Q: What is the starting design, and how does it sit on its target?

A: It is a nanobody against Rpo11, a DNA-directed RNA polymerase subunit from Thermoplasmata. All structures and binding effects here are computed predictions, not experimental measurements.

Q: The target sequence is: MEIRKIKSTSNQLELEITGEDETLLNPITRVLLRYDDVEYASIIVDHPTSDKRRLYIRMKKGSSRDPITALEEAIKEARGELEDFREQFQKNKTA

The starting nanobody is: DVQLQASGGGSVQAGGSLRLSCVASQNISRFISMGWYRQVPGSQRERVALILGNFLDYAGSVEGRFTISRDNAKNSIYLQMNNLKPEDSAVYYCRALDPGEYWGQGTQVTVSS

Computed backbone of the complex, before any changes:
């Protein structure tokens, strides 16, 4: 996975991500959109056969967090959700 | 359980350079992010530099002067600080996120004019 900065301001972040697709990136975007201080977040696919994706994040005006902090927290939550799913699947197998 | 050990602080005159090191007790390639933060007395810690995957980001006040780097084989990150200014004087902390948040002990950087 390679990440290149396209745009970074106090309230906007746009990254080009190489080597990942929507399957791994969609949970992160879903978490971001649940945050009260996030105005918009999306994964943009310019070329469907490419392994490049663009991640765009815009914070609401007045947010106390910058987009990088929000992204870090979203990645953390998305990883936690996947671990919780795995644990529940294992418990159902042994129940 | 992650332990972070920061080192390399010291006293230097304005225009000088220092290199900070942070060694982790575990494989750093698994962390969501690692970075350097700094704090002056009476203020909150501020993010100075960040590694997120292979994405690097810097505070505007240090961009072009500081360089964060990673050596996965040594489980370490570094902060090369060039053209130091008195306003860079602070306690510097390394931080890792996985999924818990871990902080190293601070290392003092003092820049005299």
């Amino acid at each position: 996975m390679e990440i290149r900065k396209i745009k970074s301001t106090s309230n906007q972040l746009e990254l080009e991500i190489t080597g990942e697709d929507e399957t791994l990136l969609n949970p992160i975007t879903r978490v971001l959109l649940r945050y009260d201080d996030v105005e918009y977040a999306s994964i943009i696919v310019d070329h469907p056969t490419s392994d490049k994706r663009r991640l765009y994040i815009r914070m609401k005006k007045g947010s106390s967090r910058d987009p990088i902090t929000a992204l870090e927290e979203a990645i953390k939550e998305a990883r936690g959700e996947l671990e919780d799913f795995r644990e529940q699947f294992q418990k159902n197998k042994t129940a | 359980d992650v332990q972070l050990q920061a080192s390399g602080g010291g006293s230097v005159q304005a225009g000088g350079s220092l290199r900070l090191s942070c060694v982790a007790s575990q494989n750093i390639s698994r962390f969501i992010s690692m970075g350097w933060y700094r704090q002056v007395p009476g203020s909150q810690r501020e993010r100075v530099a960040l590694i997120l995957g292979n994405f690097l980001d810097y505070a505007g006040s240090v961009e072009g002067r500081f360089t964060i780097s990673r050596d996965n084989a040594k489980n370490s990150i570094y902060l090369q600080m060039n053209n130091l200014k008195p306003e860079d004087s602070a306690v510097y902390y390394c931080r890792a996120l996985d999924p818990g948040e871990y902080w190293g002990q601070g290392t003092q950087v003092t820049v005299s004019s």

Which residues meet?

A: With each chain numbered sequentially, the binder's Ile32 in CDR1 rests on the target's helical Ile75, Lys76 and Arg79. Binder Ser33 and CDR3's Arg95 and Leu97 gather around target Glu72. In CDR2, Phe55 lies against target strand residues Ile3, Lys5 and Leu15 and helical Ile68. Framework Arg47 reaches target Asp66, Ile68 and Thr69.

Q: Changes are always to the binder, and their contacts are target residues. The first step is I32M+R95N+P99R. Ile32 touches the helix, Arg95 forms a salt bridge with Glu72, and Pro99's backbone hydrogen-bonds to Lys76. What happens?

A: Computed binding goes down sharply, and no reliable pose emerges. Removing the charge that pairs with Glu72 may contribute, but the three changes cannot be separated.

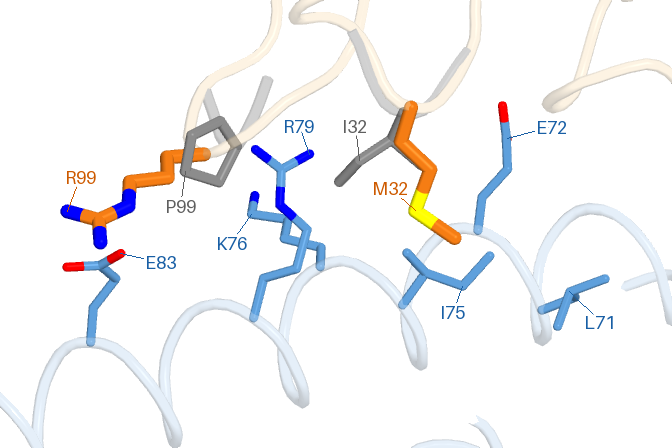
I32M and P99R overlaid on the earlier pose near Ile75, Lys76 and Arg79, with old side chains gray, new ones orange and target residues blue. The close-ups each come from a single predicted structure, whose polar contacts are dashed; the description keeps to bonds found in a majority of the models.

Q: What about F55W, where phenylalanine touches Ile3, Lys5, Leu15 and Ile68?

A: It is expected to help, and is kept. Tryptophan meets the same residues, probably covering this largely nonpolar patch more fully, although binder Asn54 loses its hydrogen bond to Ile3's backbone.

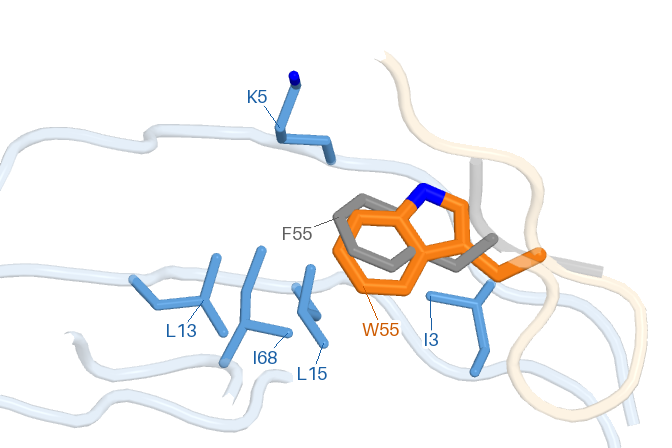
F55W beside Ile3, Lys5, Leu13, Leu15 and Ile68.

Q: Next is S33D+L52I+L97P. Ser33 hydrogen-bonds to Glu72, Leu52 touches Ile75, and Leu97 lies against Glu72.

A: Computed binding falls far below the best design so far. Ile52 still meets Ile75, but Pro97 only grazes Lys76, and Asp33 puts a negative charge beside Glu72. Repulsion is one plausible cause.

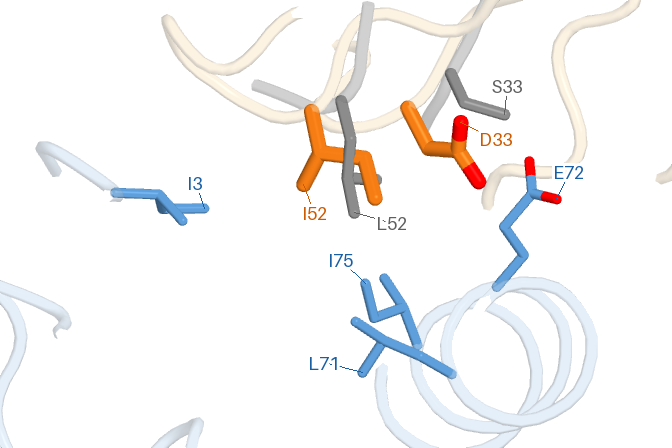
L52I and S33D near Glu72 and Ile75.

Q: And G53S, at a CDR2 glycine with no lasting contact?

A: Computed binding is essentially unchanged, so glycine stays. Serine only brushes Met1 and Ile3, apparently too lightly to matter.

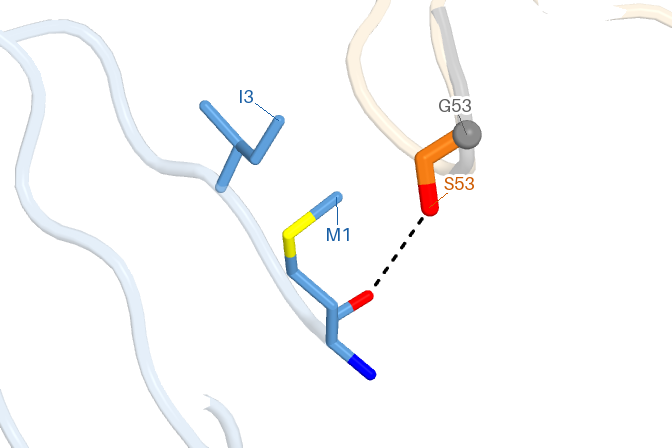
G53S beside Met1 and Ile3.

Q: How does I32L fare, with isoleucine now touching Ile75 and Lys76?

A: It is expected to hurt. Leucine keeps Ile75 but loses Lys76. The two side chains are the same size, so isoleucine's branching near the backbone probably suits this helix better.

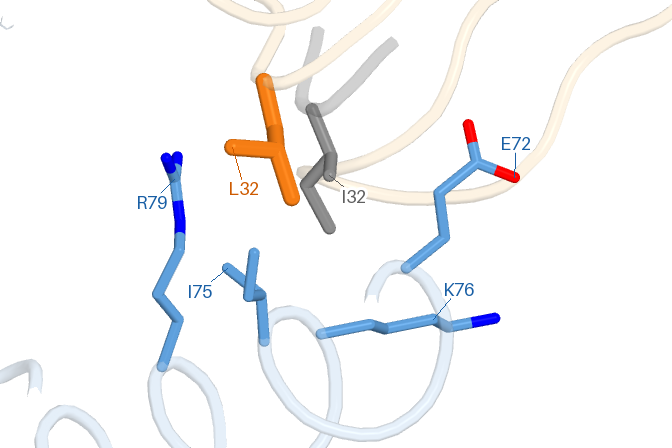
I32L against Ile75, Lys76 and Arg79.

Q: What of G53S+P99K+G100Y? Neither glycine has a steady partner, while Pro99 in CDR3 has its backbone bond to Lys76.

A: Computed binding goes up, and all three carry forward. Ser53 hydrogen-bonds to Met1's backbone, and Asn54 regains its bond to Ile3. Lys99 only skims Lys76, and Tyr100 finds no stable contact. G53S alone was neutral, so the gain seems to need at least one CDR3 change, though their contacts do not explain why.

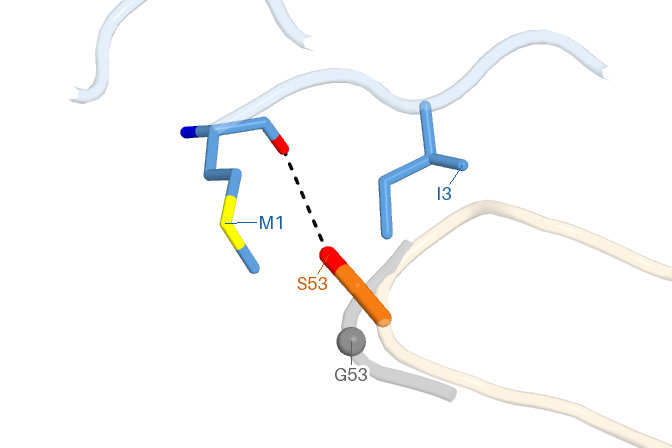
G53S with Met1 and Ile3.

Q: Then comes F31L+D57I. Phe31 in CDR1 has no steady contact, and Asp57 in CDR2 forms a salt bridge with Lys5.

A: The pair is expected to help, and joins the best design so far. Ile57 gives up the bridge and rests on Ile68, Leu31 grazes Arg79, and binder Asp98 gains a salt bridge with Arg79. Nonpolar packing may outweigh the lost charge pair, but neither change is isolated.

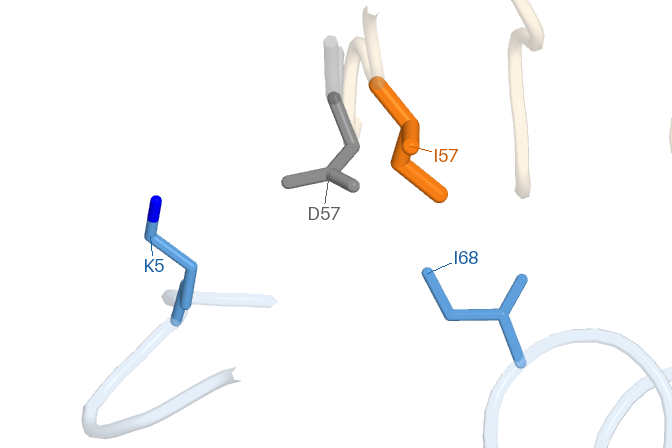
D57I near Lys5 and Ile68.

Q: What does I32L+S33D+L97D do? Ile32 touches Ile75, Lys76 and Arg79, while Ser33 and Leu97 meet Glu72.

A: Computed binding drops steeply, with no dependable pose. I32L was already unfavorable alone, and two new acids near Glu72 would probably add repulsion.

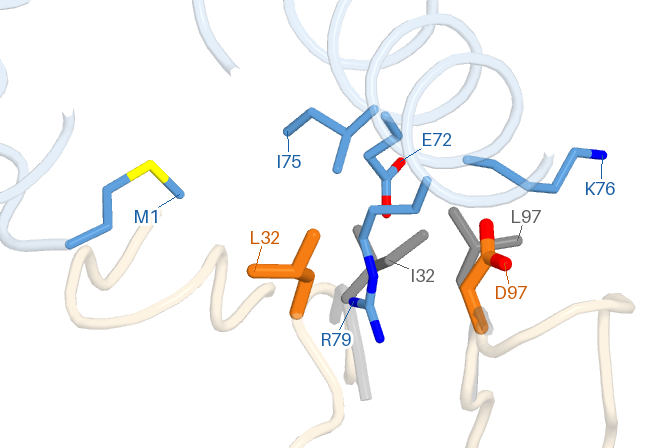
I32L and L97D overlaid on the earlier pose near Glu72, Ile75 and Lys76.

Q: And L50M, where a CDR2 leucine leans on Glu72?

A: Computed binding holds about level, and leucine remains. Methionine touches Glu72 too, suggesting that either medium-sized nonpolar side chain fits.

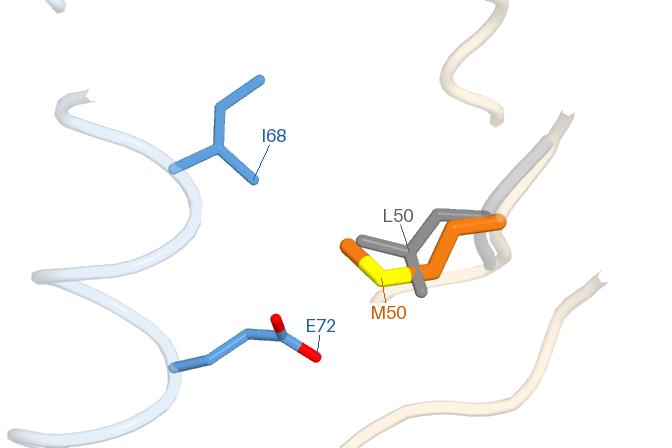
L50M near Ile68 and Glu72.

Q: R95Y replaces the arginine that pairs with Glu72. What is predicted?

A: It is expected to hurt badly. Tyrosine still hydrogen-bonds to Glu72, but a neutral hydroxyl seems a poor substitute for a positive charge against this carboxylate.

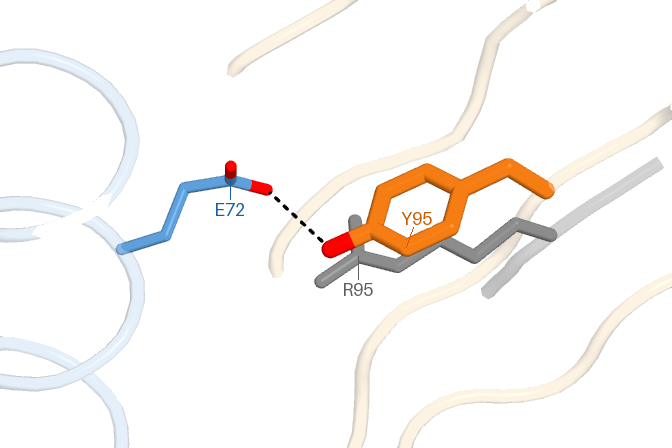
R95Y facing Glu72.

Q: What about D98N, at the CDR3 aspartate that pairs with Arg79?

A: There is little difference in computed binding, and aspartate stays. Asn98 loses the salt bridge and just brushes Lys76. This pair apparently contributes little, perhaps because water competes for it.

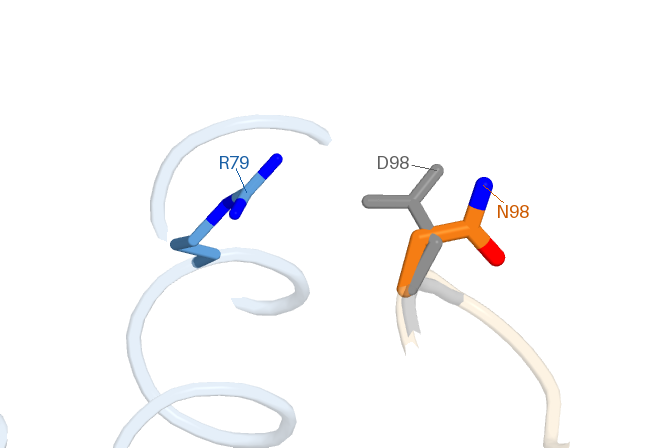
D98N near Arg79.

Q: The next step is S33L+L50D+L97V. Ser33 hydrogen-bonds to Glu72, and both leucines rest against it.

A: Computed binding goes down a long way. Leu33 touches Glu72 without the hydrogen bond, Asp50 brings a like charge close to it, and Val97 meets Lys76 instead. Any of these could make the glutamate's surroundings less favorable.

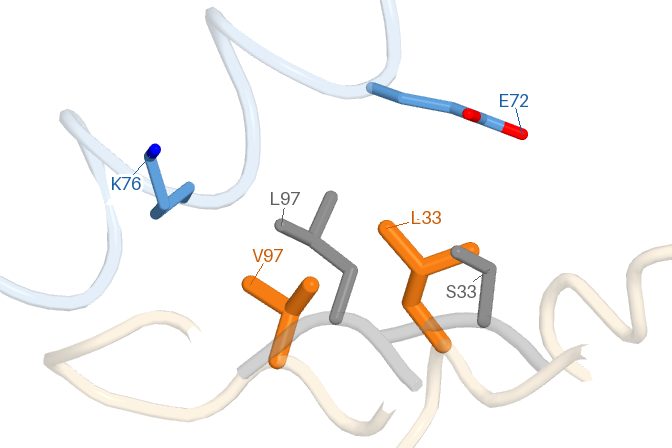
L97V and S33L near Glu72 and Lys76.

Q: And W55F? In the best design so far, tryptophan touches Ile3, Lys5, Leu13, Leu15 and Ile68.

A: The reversal is expected to hurt greatly. Phenylalanine loses Leu13 and Ile68, which supports the idea that the larger ring is needed to span the patch from strands to helix.

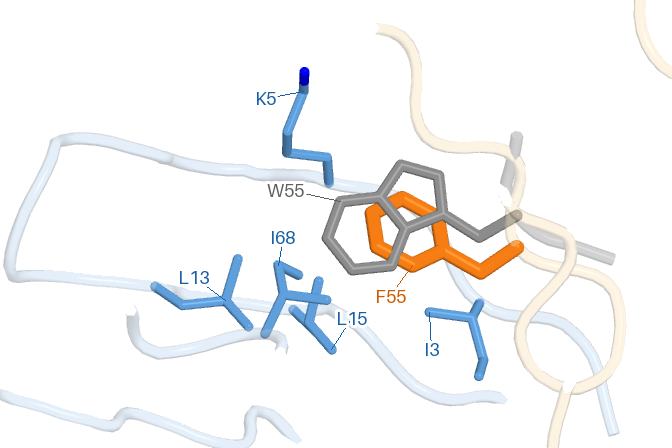
W55F among Ile3, Lys5, Leu13, Leu15 and Ile68.

Q: What happens with I32Y+I57V+L97W? Ile32 lies on Ile75, Lys76 and Arg79, Ile57 on Ile68, and Leu97 on Glu72.

A: Computed binding falls heavily, and the pose shifts. Tyr32 keeps only Arg79, and Val57 hardly reaches Ile68. Trp97 hydrogen-bonds to Glu72 and touches Lys76, but the two bulky rings may push the binder out of place.

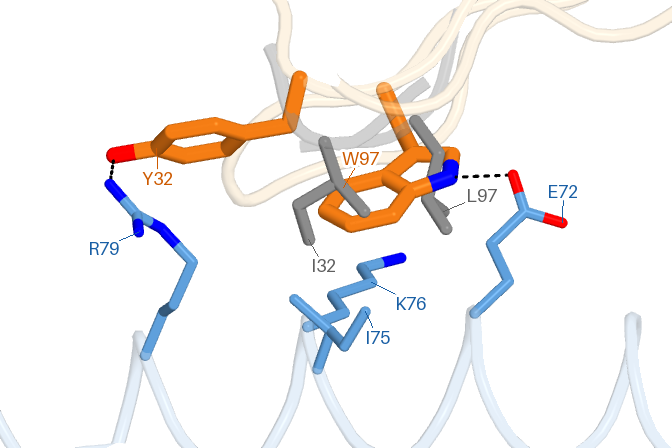
I32Y and L97W along Glu72, Ile75, Lys76 and Arg79.

Q: How about S33K, replacing the serine that hydrogen-bonds to Glu72?

A: It is expected to hurt severely, and no trustworthy pose is found. Lysine's charge complements glutamate, so the likelier problem is fitting a long side chain where serine sat.

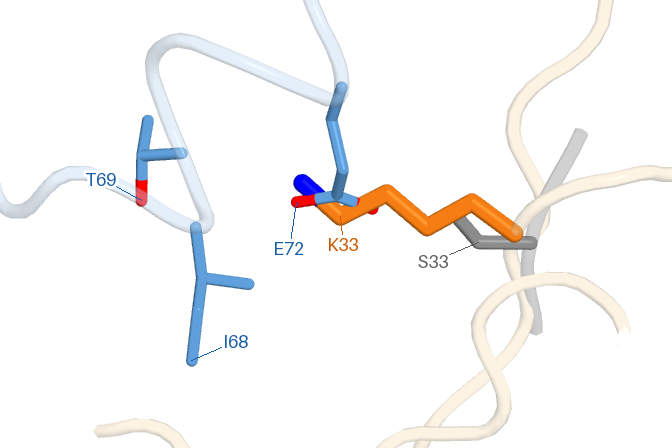
S33K overlaid on the earlier pose near Ile68, Thr69 and Glu72.

Q: And S33N+L50M+L97P, at three residues that all contact Glu72?

A: Computed binding plunges, again without a reliable pose. L50M was neutral alone, so suspicion falls on the larger asparagine at 33, on proline constraining CDR3, or on both.

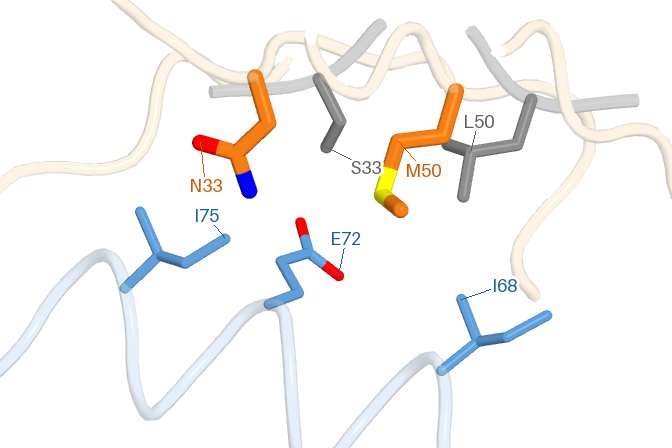
L50M and S33N near Ile68, Glu72 and Ile75.

Q: What of W55F+K99D? Trp55 spans its patch from Ile3 to Ile68, and Lys99 only skims Lys76.

A: Together they are expected to hurt considerably. Asp99 makes a backbone hydrogen bond to Lys76, but Phe55 again misses Leu13 and Ile68, and binder Ser53 loses its contacts. W55F alone caused a large drop, so K99D's own effect is unclear.

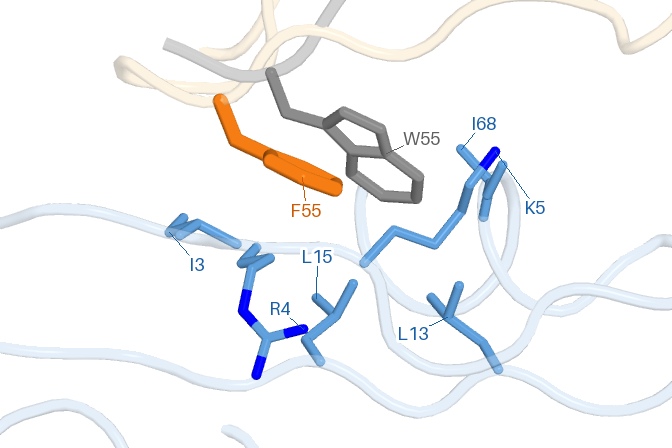
W55F near Ile3, Lys5, Leu13, Leu15 and Ile68.

Q: And I32W, at the isoleucine resting on Ile75, Lys76 and Arg79?

A: Computed binding goes down. Tryptophan keeps those neighbors and adds Glu72, while binder Lys99 gains a salt bridge with Glu87 and Asp98 loses its bridge with Arg79. The contacts do not clearly explain the loss, though fit may matter more here than coverage.

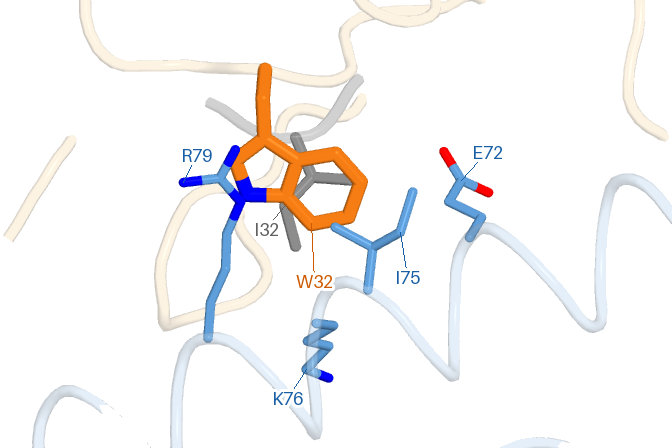
I32W against Glu72, Ile75, Lys76 and Arg79.

Q: Which design is best overall?

A: The one carrying F31L+G53S+F55W+D57I+P99K+G100Y. Its computed binding is far above the starting design's, and its interface is predicted with confidence.

Its sequence is: DVQLQASGGGSVQAGGSLRLSCVASQNISRLISMGWYRQVPGSQRERVALILSNWLIYAGSVEGRFTISRDNAKNSIYLQMNNLKPEDSAVYYCRALDKYEYWGQGTQVTVSS

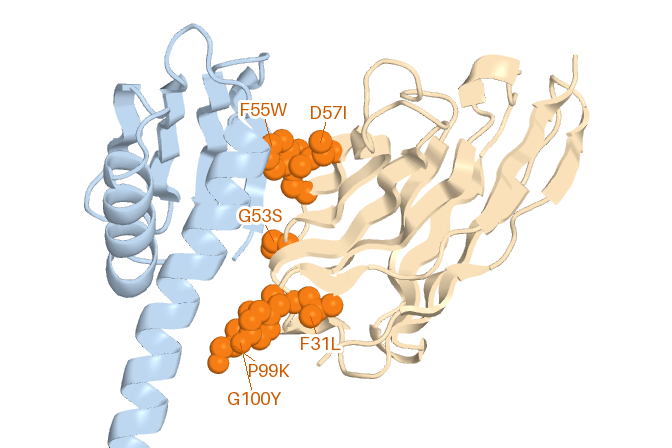
The final complex, with the target pale blue, the binder pale orange and side chains that differ from the start as orange spheres.

Q: What does this target want from a binder?

A: The predictions favor tryptophan at binder position 55, covering the target's Ile3, Lys5, Leu13, Leu15 and Ile68. Around target Glu72, they favor positively charged Arg95 and small, hydrogen-bonding Ser33, flanked by leucine or methionine at 50 and by Leu97, which was never changed alone. At 32, isoleucine suits the target's Ile75, Lys76 and Arg79 better than leucine or tryptophan.

The best design also has Ile57 on target Ile68 and Ser53 bonding to the backbone of target Met1, though both arrived with other changes. Binder Arg47 keeps its salt bridge with target Asp66, but its importance is untested, while Asp98's bridge to target Arg79 appears dispensable.

The predictions argue against shrinking the ring at 55, removing the charge at 95 or enlarging the side chain at 33. Acids beside Glu72 also look unfavorable, though they appeared only in combined changes.